Paired side-chain swaps in a nanobody designed against beta-lactamase

The starting design was a 122-residue nanobody (VHH), modelled with its CDR loops and part of its framework against a largely helical patch near the C-terminal end of a beta-lactamase sequence, possibly one domain of the protein. All structures and binding effects described here came from computation, not experiment.

Target sequence: MKKNKFRKGNEIMSKLCKANVYKACRNVSISYENGFGVKQDYFKAKELYEKACKGNDYVACFNLGIIYKYGQGIKQDYQKTNEFYKKACDGGHNTACFYYNAQEVK

Starting nanobody: QVQLVETGGGLVQAGGSLRLSCAASGNFPSIRMMGWYRQAPGKQRELVAAIFGDGSTGYADSVQGRFTISRDNAKNAVYLQMNSLTPEDTAVYFCNAYVRPSRSTRESEKYWGQGTQVTVSS

In silico complex, binder last:
């Protein structure tokens, strides 16, 4: 039953994402990241997080930074992690701000 | 320009408390975060506590539950209450302000105080 609710919800949110409802893009990204009602696909999650982040969904920017930090389905890239944390921070995401500023001063 | 001045450092015995103060002056067009960093001898500078524009806070694991950051917007001041101090807390403590990009700066800017020494004896 949970899988059927996720599948139907993902279909609705995918349509909304195509209409540039960026929170919906983030929600579909979370589904692909975790395999909720779809087969887990980190690359697809990354693509949809990218669309949401370009639309200034700063939670999506933060989550995209996490994907690059751990190399989830793509090559690990700390420079991209910091880029997306910074964008999220400057947009008001406090956790991203803490992580961005907690990096070593080198 | 932005200037930060720390006070309140000193020598304290293990288990004791200190309160650091950071007075901010100058034009602050947009402060995203204010924080306290520390640097122990031979170590890299690390962020230990931060306070954001909405008043929410963040802490490094090493100080969680012992340190409290607070802000007085009327005085343009930030404080760090440090309780249950140990010799491992010995460091120079720096106040920092992170300012969002503006039209004139284009990039985020960090401003630093001069630092204040905290020494915790056993």
């Amino acid at each position: 039953m949970k899988k059927n609710k996720f599948r139907k919800g993902n279909e609705i949110m995918s349509k909304l994402c195509k209409a540039n409802v960026y929170k919906a893009c983030r929600n579909v990204s979370i589904s692909y990241e975790n395999g909720f009602g779809v087969k887990q696909d980190y690359f697809k999650a990354k693509e949809l997080y990218e669309k949401a982040c370009k639309g200034n969904d700063y939670v999506a920017c933060f989550n995209l930074g996490i994907i690059y930090k751990y190399g989830q389905g793509i090559k690990q890239d700390y420079q991209k992690t910091n880029e997306f944390y910074k964008k999220a921070c400057d947009g008001g995401h406090n956790t991203a701000c803490f992580y961005y500023n907690a990096q070593e001063v080198k | 320009q932005v200037q930060l001045v720390e006070t309140g450092g000193g020598l304290v015995q293990a288990g004791g408390s200190l309160r650091l103060s950071c007075a901010a002056s100058g034009n602050f067009p947009s402060i995203r975060m204010m924080g306290w960093y520390r640097q122990a001898p031979g170590k890299q500078r690390e962020l230990v506590a931060a306070i954001f524009g909405d008043g929410s806070t963040g802490y490094a694991d090493s100080v969680q539950g012992r340190f409290t950051i607070s802000r007085d917007n009327a005085k343009n001041a930030v404080y760090l209450q440090m309780n249950s101090l140990t010799p491992e807390d010995t460091a120079v403590y720096f106040c920092n302000a992170y300012v969002r990009p503006s039209r004139s700066t284009r990039e985020s800017e960090k401003y630093w105080g001069q630092g204040t020494q905290v020494t915790v004896s056993s």

Residues are numbered sequentially along each chain, not by an antibody scheme, and belong to the nanobody unless marked as the target's. In CDR1, R32 lay against target C89 and C97, and M33 against target N101. In CDR2, A50 and F52 met target F98, while D54 and S56 hydrogen-bonded to target N94. In CDR3, Y98, R100 and S108 gathered around target D90, and K110 reached target N101. Framework residues Y37, Q44 and L47 also made contact. This design was the first running best.

1. G58D and Y59F altered CDR2 residues that only brushed target F98. The mutant was expected to be a weaker binder than the start. D58 rested against target F98, F59 made no lasting contact, and M33 and Y37 gained contact with the same target ring. M33 and L47 lost target N101, and L47 also target A102, suggesting an unhelpful shift along the helix.

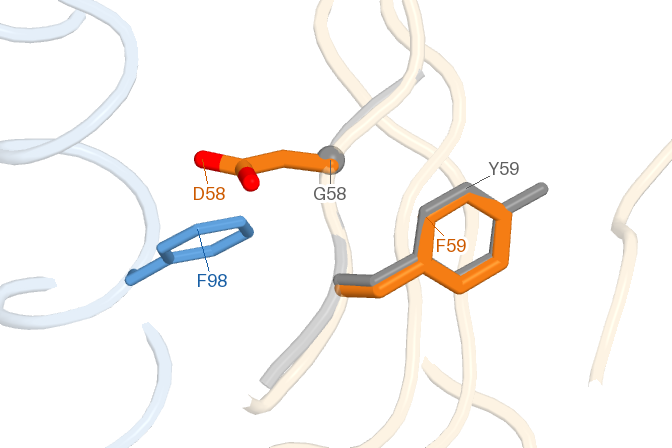
G58D and Y59F near target F98, with the old binder overlaid on the new pose, old side chains gray, new ones orange and target residues blue. Only one of the repeated predictions is pictured each time, with dashes for its possible hydrogen bonds; the text follows the consensus of the predictions, so the two can differ.

2. F52L and Y98L exchanged aromatics for leucine. F52 had covered target N94, C97 and F98; Y98 had lain against target C89 and Y100 and hydrogen-bonded to target D90. The pair was predicted to impair binding severely. No reliable pose emerged, perhaps because leucine supplies neither a flat ring nor a hydroxyl.

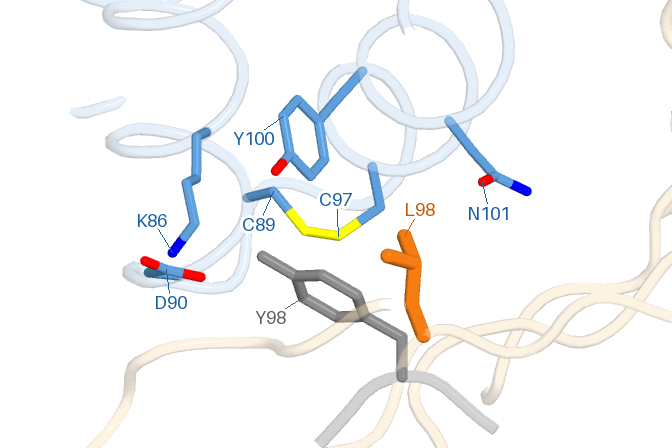
Y98L with target residues including C89, D90 and Y100.

3. R32K and Y98T changed the arginine that hydrogen-bonded to the backbone of target C89 and the tyrosine bonded to target D90. Binding was predicted to be impaired. K32 formed a salt bridge with target D90, but T98 held no steady contact and S108 lost its bond to that aspartate. The new charge pair apparently did not repay these losses.

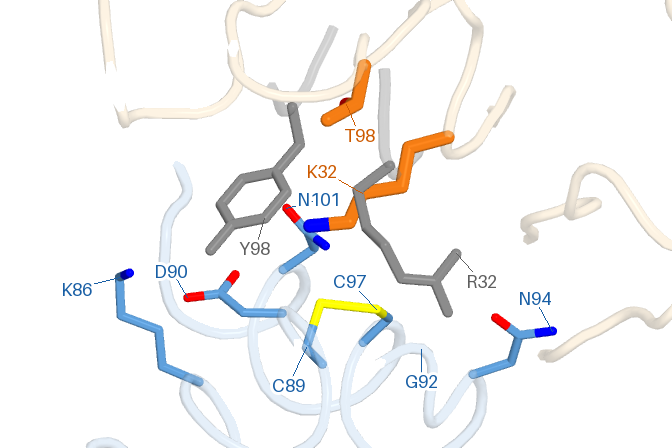
R32K and Y98T with target C89, D90, C97 and nearby residues.

4. F52I and D54R replaced the ring over target N94, C97 and F98 and the aspartate hydrogen-bonded to target N94. A much weaker binder was expected. It could not be placed with confidence; a branched side chain and a long cation may fit poorly where a ring and a short acceptor had sat.

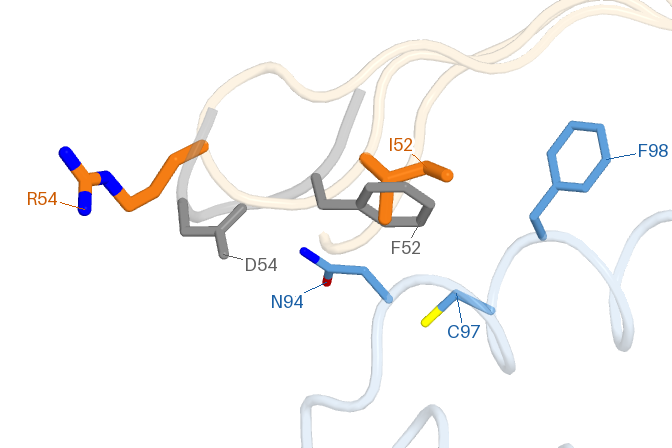
F52I and D54R with target N94, C97 and F98.

5. R32S and Y98H shortened the side chains flanking target C89, which had also reached target C97 and D90, respectively. These swaps were predicted to be highly damaging. The pose was uncertain, and insufficient reach is one possible cause.

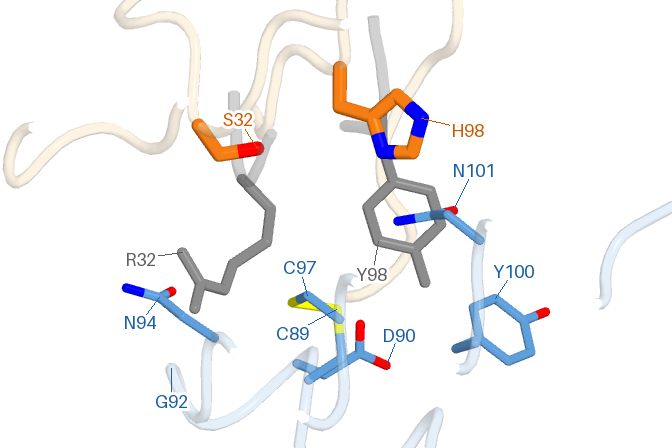
R32S and Y98H with target residues including C89, D90 and C97.

6. R32K and F52H altered residues that both touched target C97, with F52 also meeting target N94 and F98. The prediction was for far weaker binding, and no dependable pose was found. Lysine keeps the charge without the guanidinium group, and histidine is a smaller, more polar ring, so either may have been an inadequate substitute.

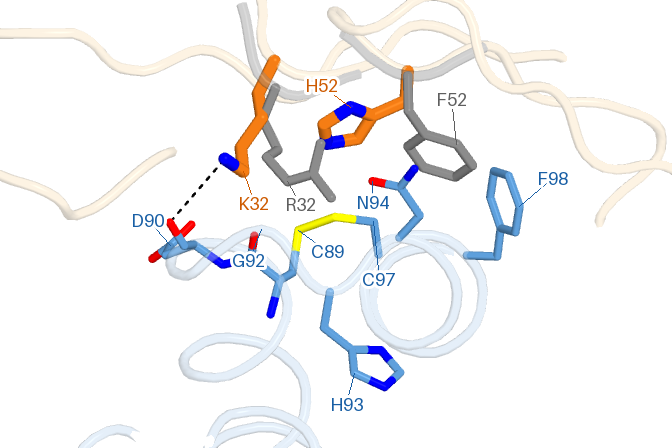
R32K and F52H with target C89, N94, C97, F98 and their neighbours.

7. R100L and E107A removed opposite charges from CDR3. R100 had hydrogen-bonded to the backbone of target D90, whereas E107 had no lasting target contact. The pair was predicted to improve binding, and the mutant became the running best. L100 lay against target D90 and A107 stayed clear. Y98 gained target C97, while R32 lost its packing against target C89 but kept the backbone bond. Arginine had formed no salt bridge here, so leucine may have offered cover at a lower desolvation cost, although E107A could also have contributed.

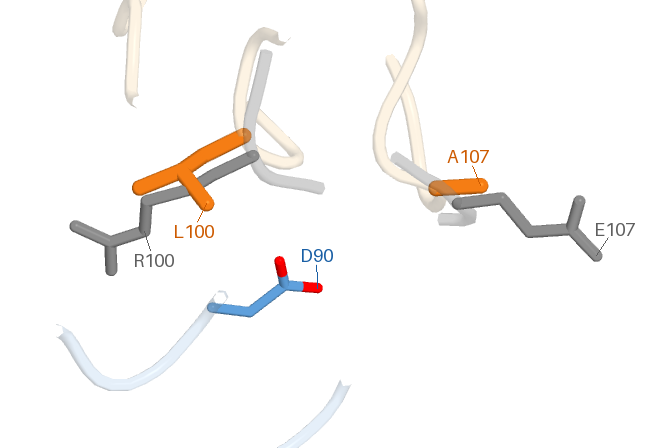
R100L and E107A with target D90.

8. L100Y and S108G changed the leucine resting on target D90 and the serine hydrogen-bonded to it. This mutant was expected to be a weaker binder than mutant 7. Y100 both touched and hydrogen-bonded to target D90, while G108 only grazed target K86. Losing the serine's bond, or loosening the loop with glycine, may have outweighed the new interaction.

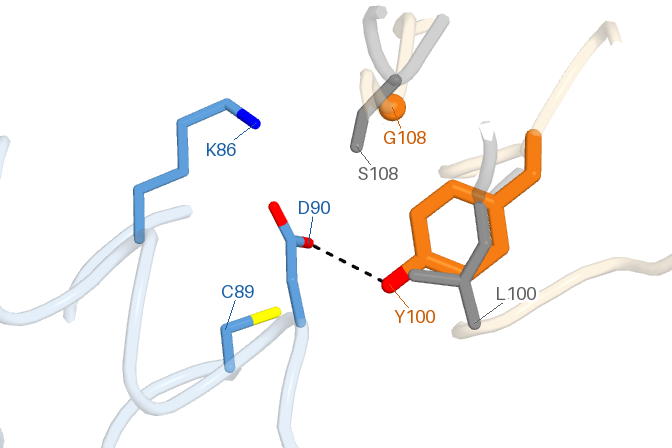
L100Y and S108G with target K86, C89 and D90.

9. M33F enlarged the residue lying against target N101, and L100R restored arginine beside target D90. Together they were predicted to be very damaging. Without a trustworthy pose, crowding by the rigid ring could not be distinguished from the effect of losing leucine.

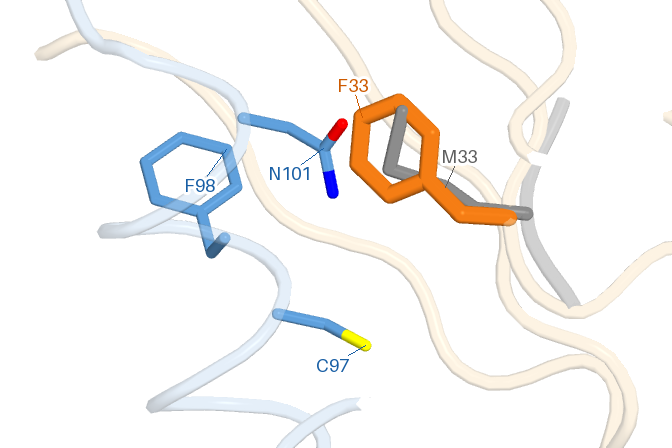
M33F with target C97, F98 and N101.

10. G58Q added a side chain where glycine had skimmed target F98, and L100I moved the branch point of the residue against target D90. Binding was predicted to suffer greatly, and the placement was unreliable. As in mutant 1, position 58 may have lacked room for a side chain, but neither mutant tested this alone.

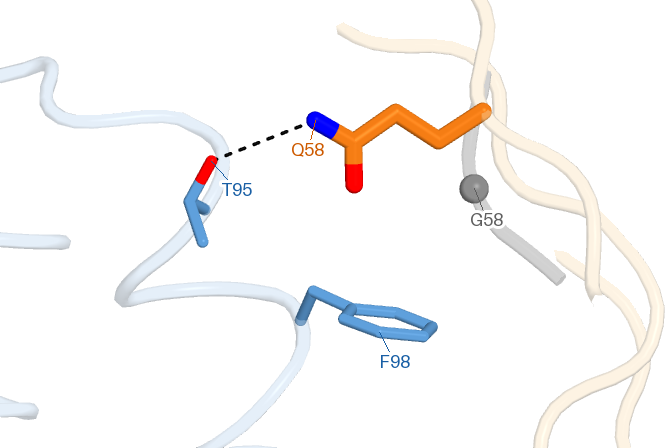
G58Q with target T95 and F98.

11. R32T and S108D both replaced hydrogen-bond donors. In the running best, R32 bonded to target N94 and the backbone of target C89 and G92, while S108 bonded to target D90. The mutant was expected to be a far weaker binder. No convincing pose resulted. Threonine probably could not span the arginine's partners, and D108 might repel target D90.

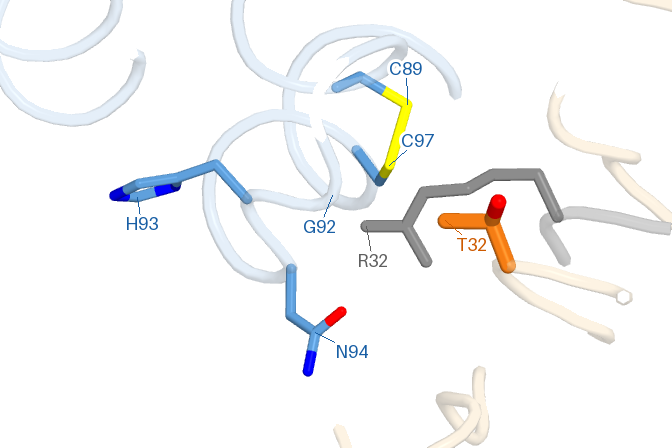
R32T with target residues including C89, G92 and N94.

12. Y59V and Y98L replaced a tyrosine at the fringe of target F98 and another that contacted target C89, D90, C97 and Y100. These swaps were predicted to impair binding heavily. V59 remained marginal, L98 merely brushed target C97 and N101, and both L100 and S108 lost target D90. The wider loss suggests that Y98 helped seat its CDR3 neighbours.

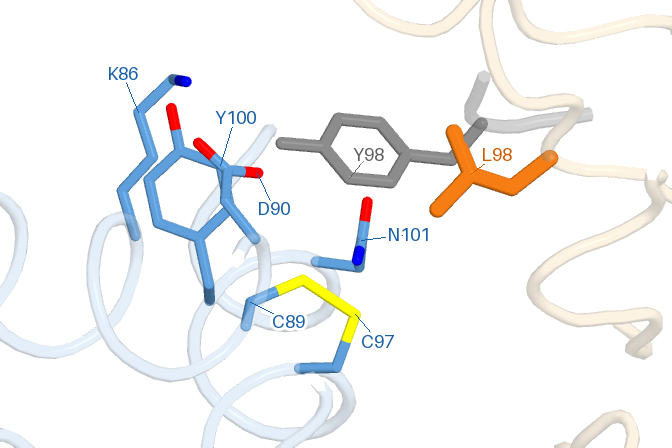
Y98L with target C89, D90, C97, Y100, N101 and K86.

13. P29G changed a CDR1 proline without steady target contact, and K110H changed the lysine hydrogen-bonded to target N101. The combination was predicted to be advantageous and replaced mutant 7 as the running best. G29 remained off the interface, while H110 kept the hydrogen bond and also lay against target N101. A compact polar ring may suit that neutral amide better than a flexible cation, though glycine might also have relaxed CDR1.

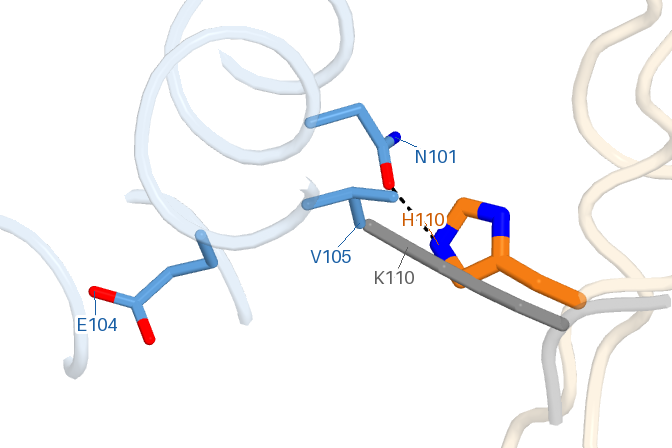
K110H with target N101, E104 and V105.

14. R32M and L100I altered the arginine bonded to target C89, G92 and N94 and the leucine against target D90. Relative to mutant 13, a much weaker binder was expected. M32 still touched target G92 and C97 but made no hydrogen bonds; I100 retained target D90, and Y98 lost target Y100. Length without polar groups seemed insufficient at position 32, although isoleucine may have shared responsibility.

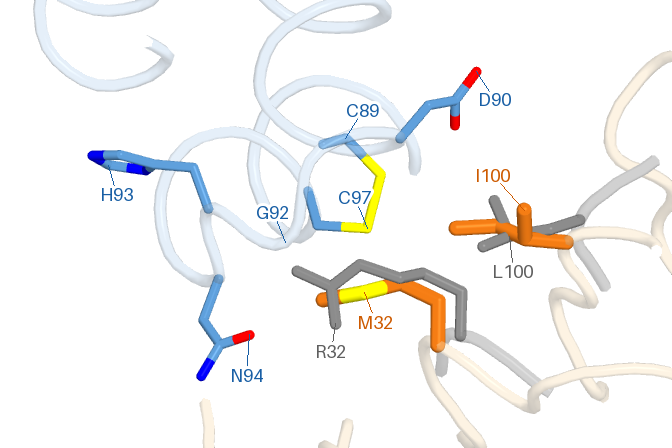
R32M and L100I with target C89, D90, G92, N94 and nearby residues.

15. R32K and F52L changed residues that converged on target N94 and C97. They were predicted to impair binding sharply, and the complex did not settle into a credible pose. Giving up both the guanidinium group and the ring may have left this shared patch poorly held.

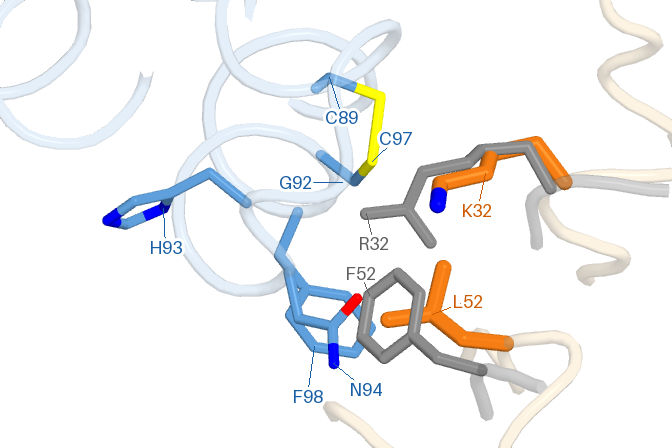
R32K and F52L with target residues including N94, C97 and F98.

16. M33F and H110K replaced residues that both rested against target N101, H110 also hydrogen-bonding to it. Predicted binding was greatly impaired. F33 touched target C97 as well as N101, and K110 kept only the hydrogen bond. The lost histidine packing may have mattered, but the contacts did not explain so large an effect.

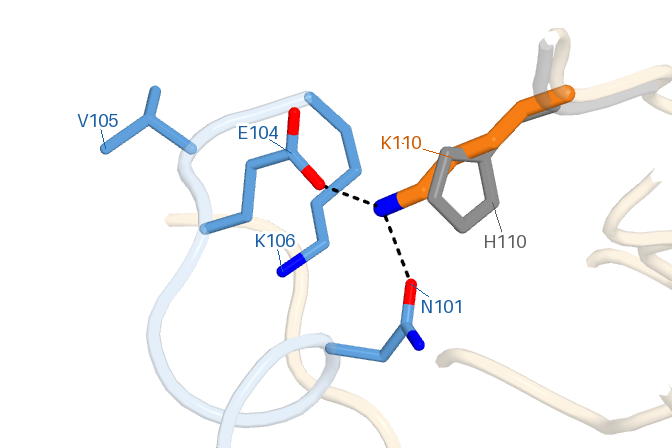
H110K with target N101, E104, V105 and K106.

17. R32Y and M33T altered adjacent CDR1 residues, the first bonded to target C89, G92 and N94 and the second touching target N101. The mutant was expected to be a much weaker binder. Its pose was unresolved; tyrosine presumably could not reproduce the arginine's bonds, and threonine may have been too short.

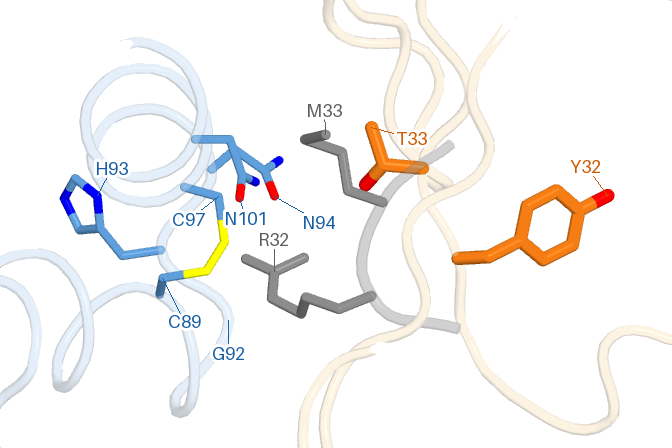
R32Y and M33T with target residues including C89, G92, N94 and N101.

18. L100R and H110K returned the residues against target D90 and N101 to their starting identities. This was predicted to be strongly damaging. R100 scarcely reached target D90, K110 touched target N101 without a hydrogen bond, and Y98 lost target C97. Because G29 and A107 were retained, the result supports a contribution from L100, H110 or both.

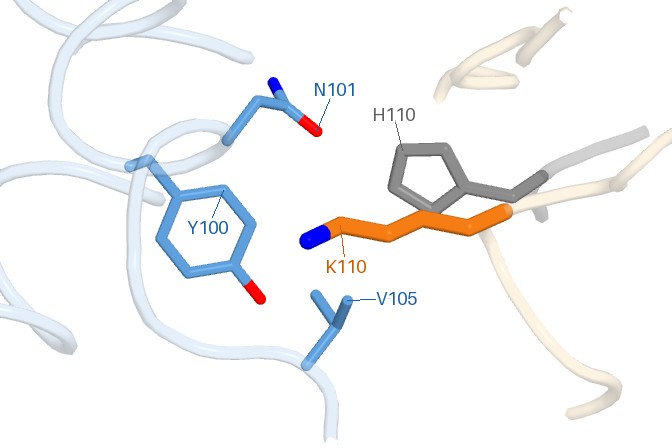
H110K with target Y100, N101 and V105.

19. S56T added a methyl group to the serine bonded to target N94. Y98S removed the ring that lay against target C89, C97, Y100 and N101 and hydrogen-bonded to target D90. A large loss of binding was predicted. T56 kept its bond, but S98 only skimmed target N101; L100 and S108 lost target D90, and H110 no longer packed against target N101. The missing tyrosine was the likelier cause.

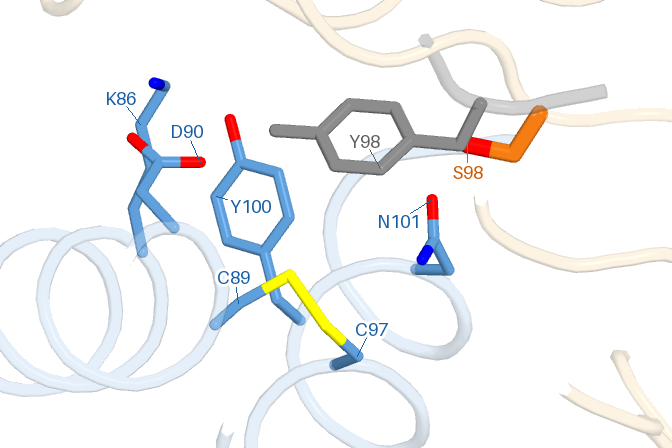
Y98S with target residues including C89, D90, C97, Y100 and N101.

Mutant 13 was the best design overall, carrying P29G, R100L, E107A and K110H. It was expected to be a far stronger binder than the start, although its predicted interface was only moderately confident.

Final nanobody: QVQLVETGGGLVQAGGSLRLSCAASGNFGSIRMMGWYRQAPGKQRELVAAIFGDGSTGYADSVQGRFTISRDNAKNAVYLQMNSLTPEDTAVYFCNAYVLPSRSTRASEHYWGQGTQVTVSS

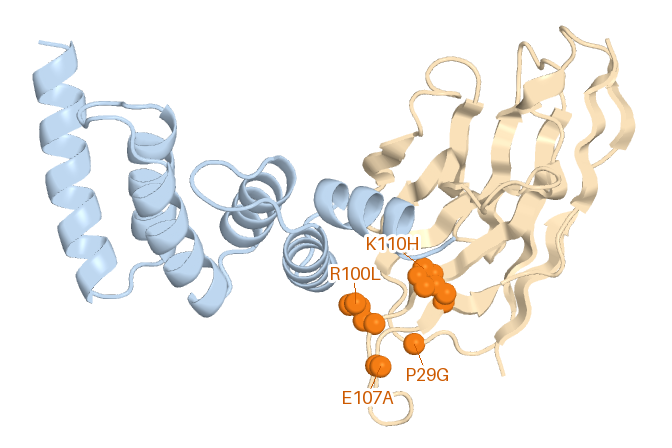
The final complex, with the target pale blue, the nanobody pale orange and side chains that differ from the start as orange spheres.

The predictions favored a binder covering the target from C89 to N101 with aromatic rings and well-placed hydrogen bonds. Tyrosine at nanobody position 98 spanned target C89, C97, Y100 and N101 while bonding to target D90. Arginine at 32 bonded to target N94 and the backbone of target C89 and G92, and phenylalanine at 52 covered target N94, C97 and F98. Every mutant that replaced one of these was predicted to bind more weakly, although swaps always came in pairs.

Around target D90, the favored combination was leucine at 100 with a small hydrogen-bond donor, serine, at 108. Target N101 was best served by histidine at 110 and flexible methionine at 33, and target N94 by short polar residues at 54 and 56. Y37, Q44, L47, A50 and W112 completed the interface along target F98 to K106 but were never varied.

The predictions argued against shrinking the aromatics, replacing R32 even with lysine, adding bulk at 33 or 58, and restoring long cations at 100 and 110. They also cautioned against trading established contacts for a new salt bridge or hydrogen bond to target D90.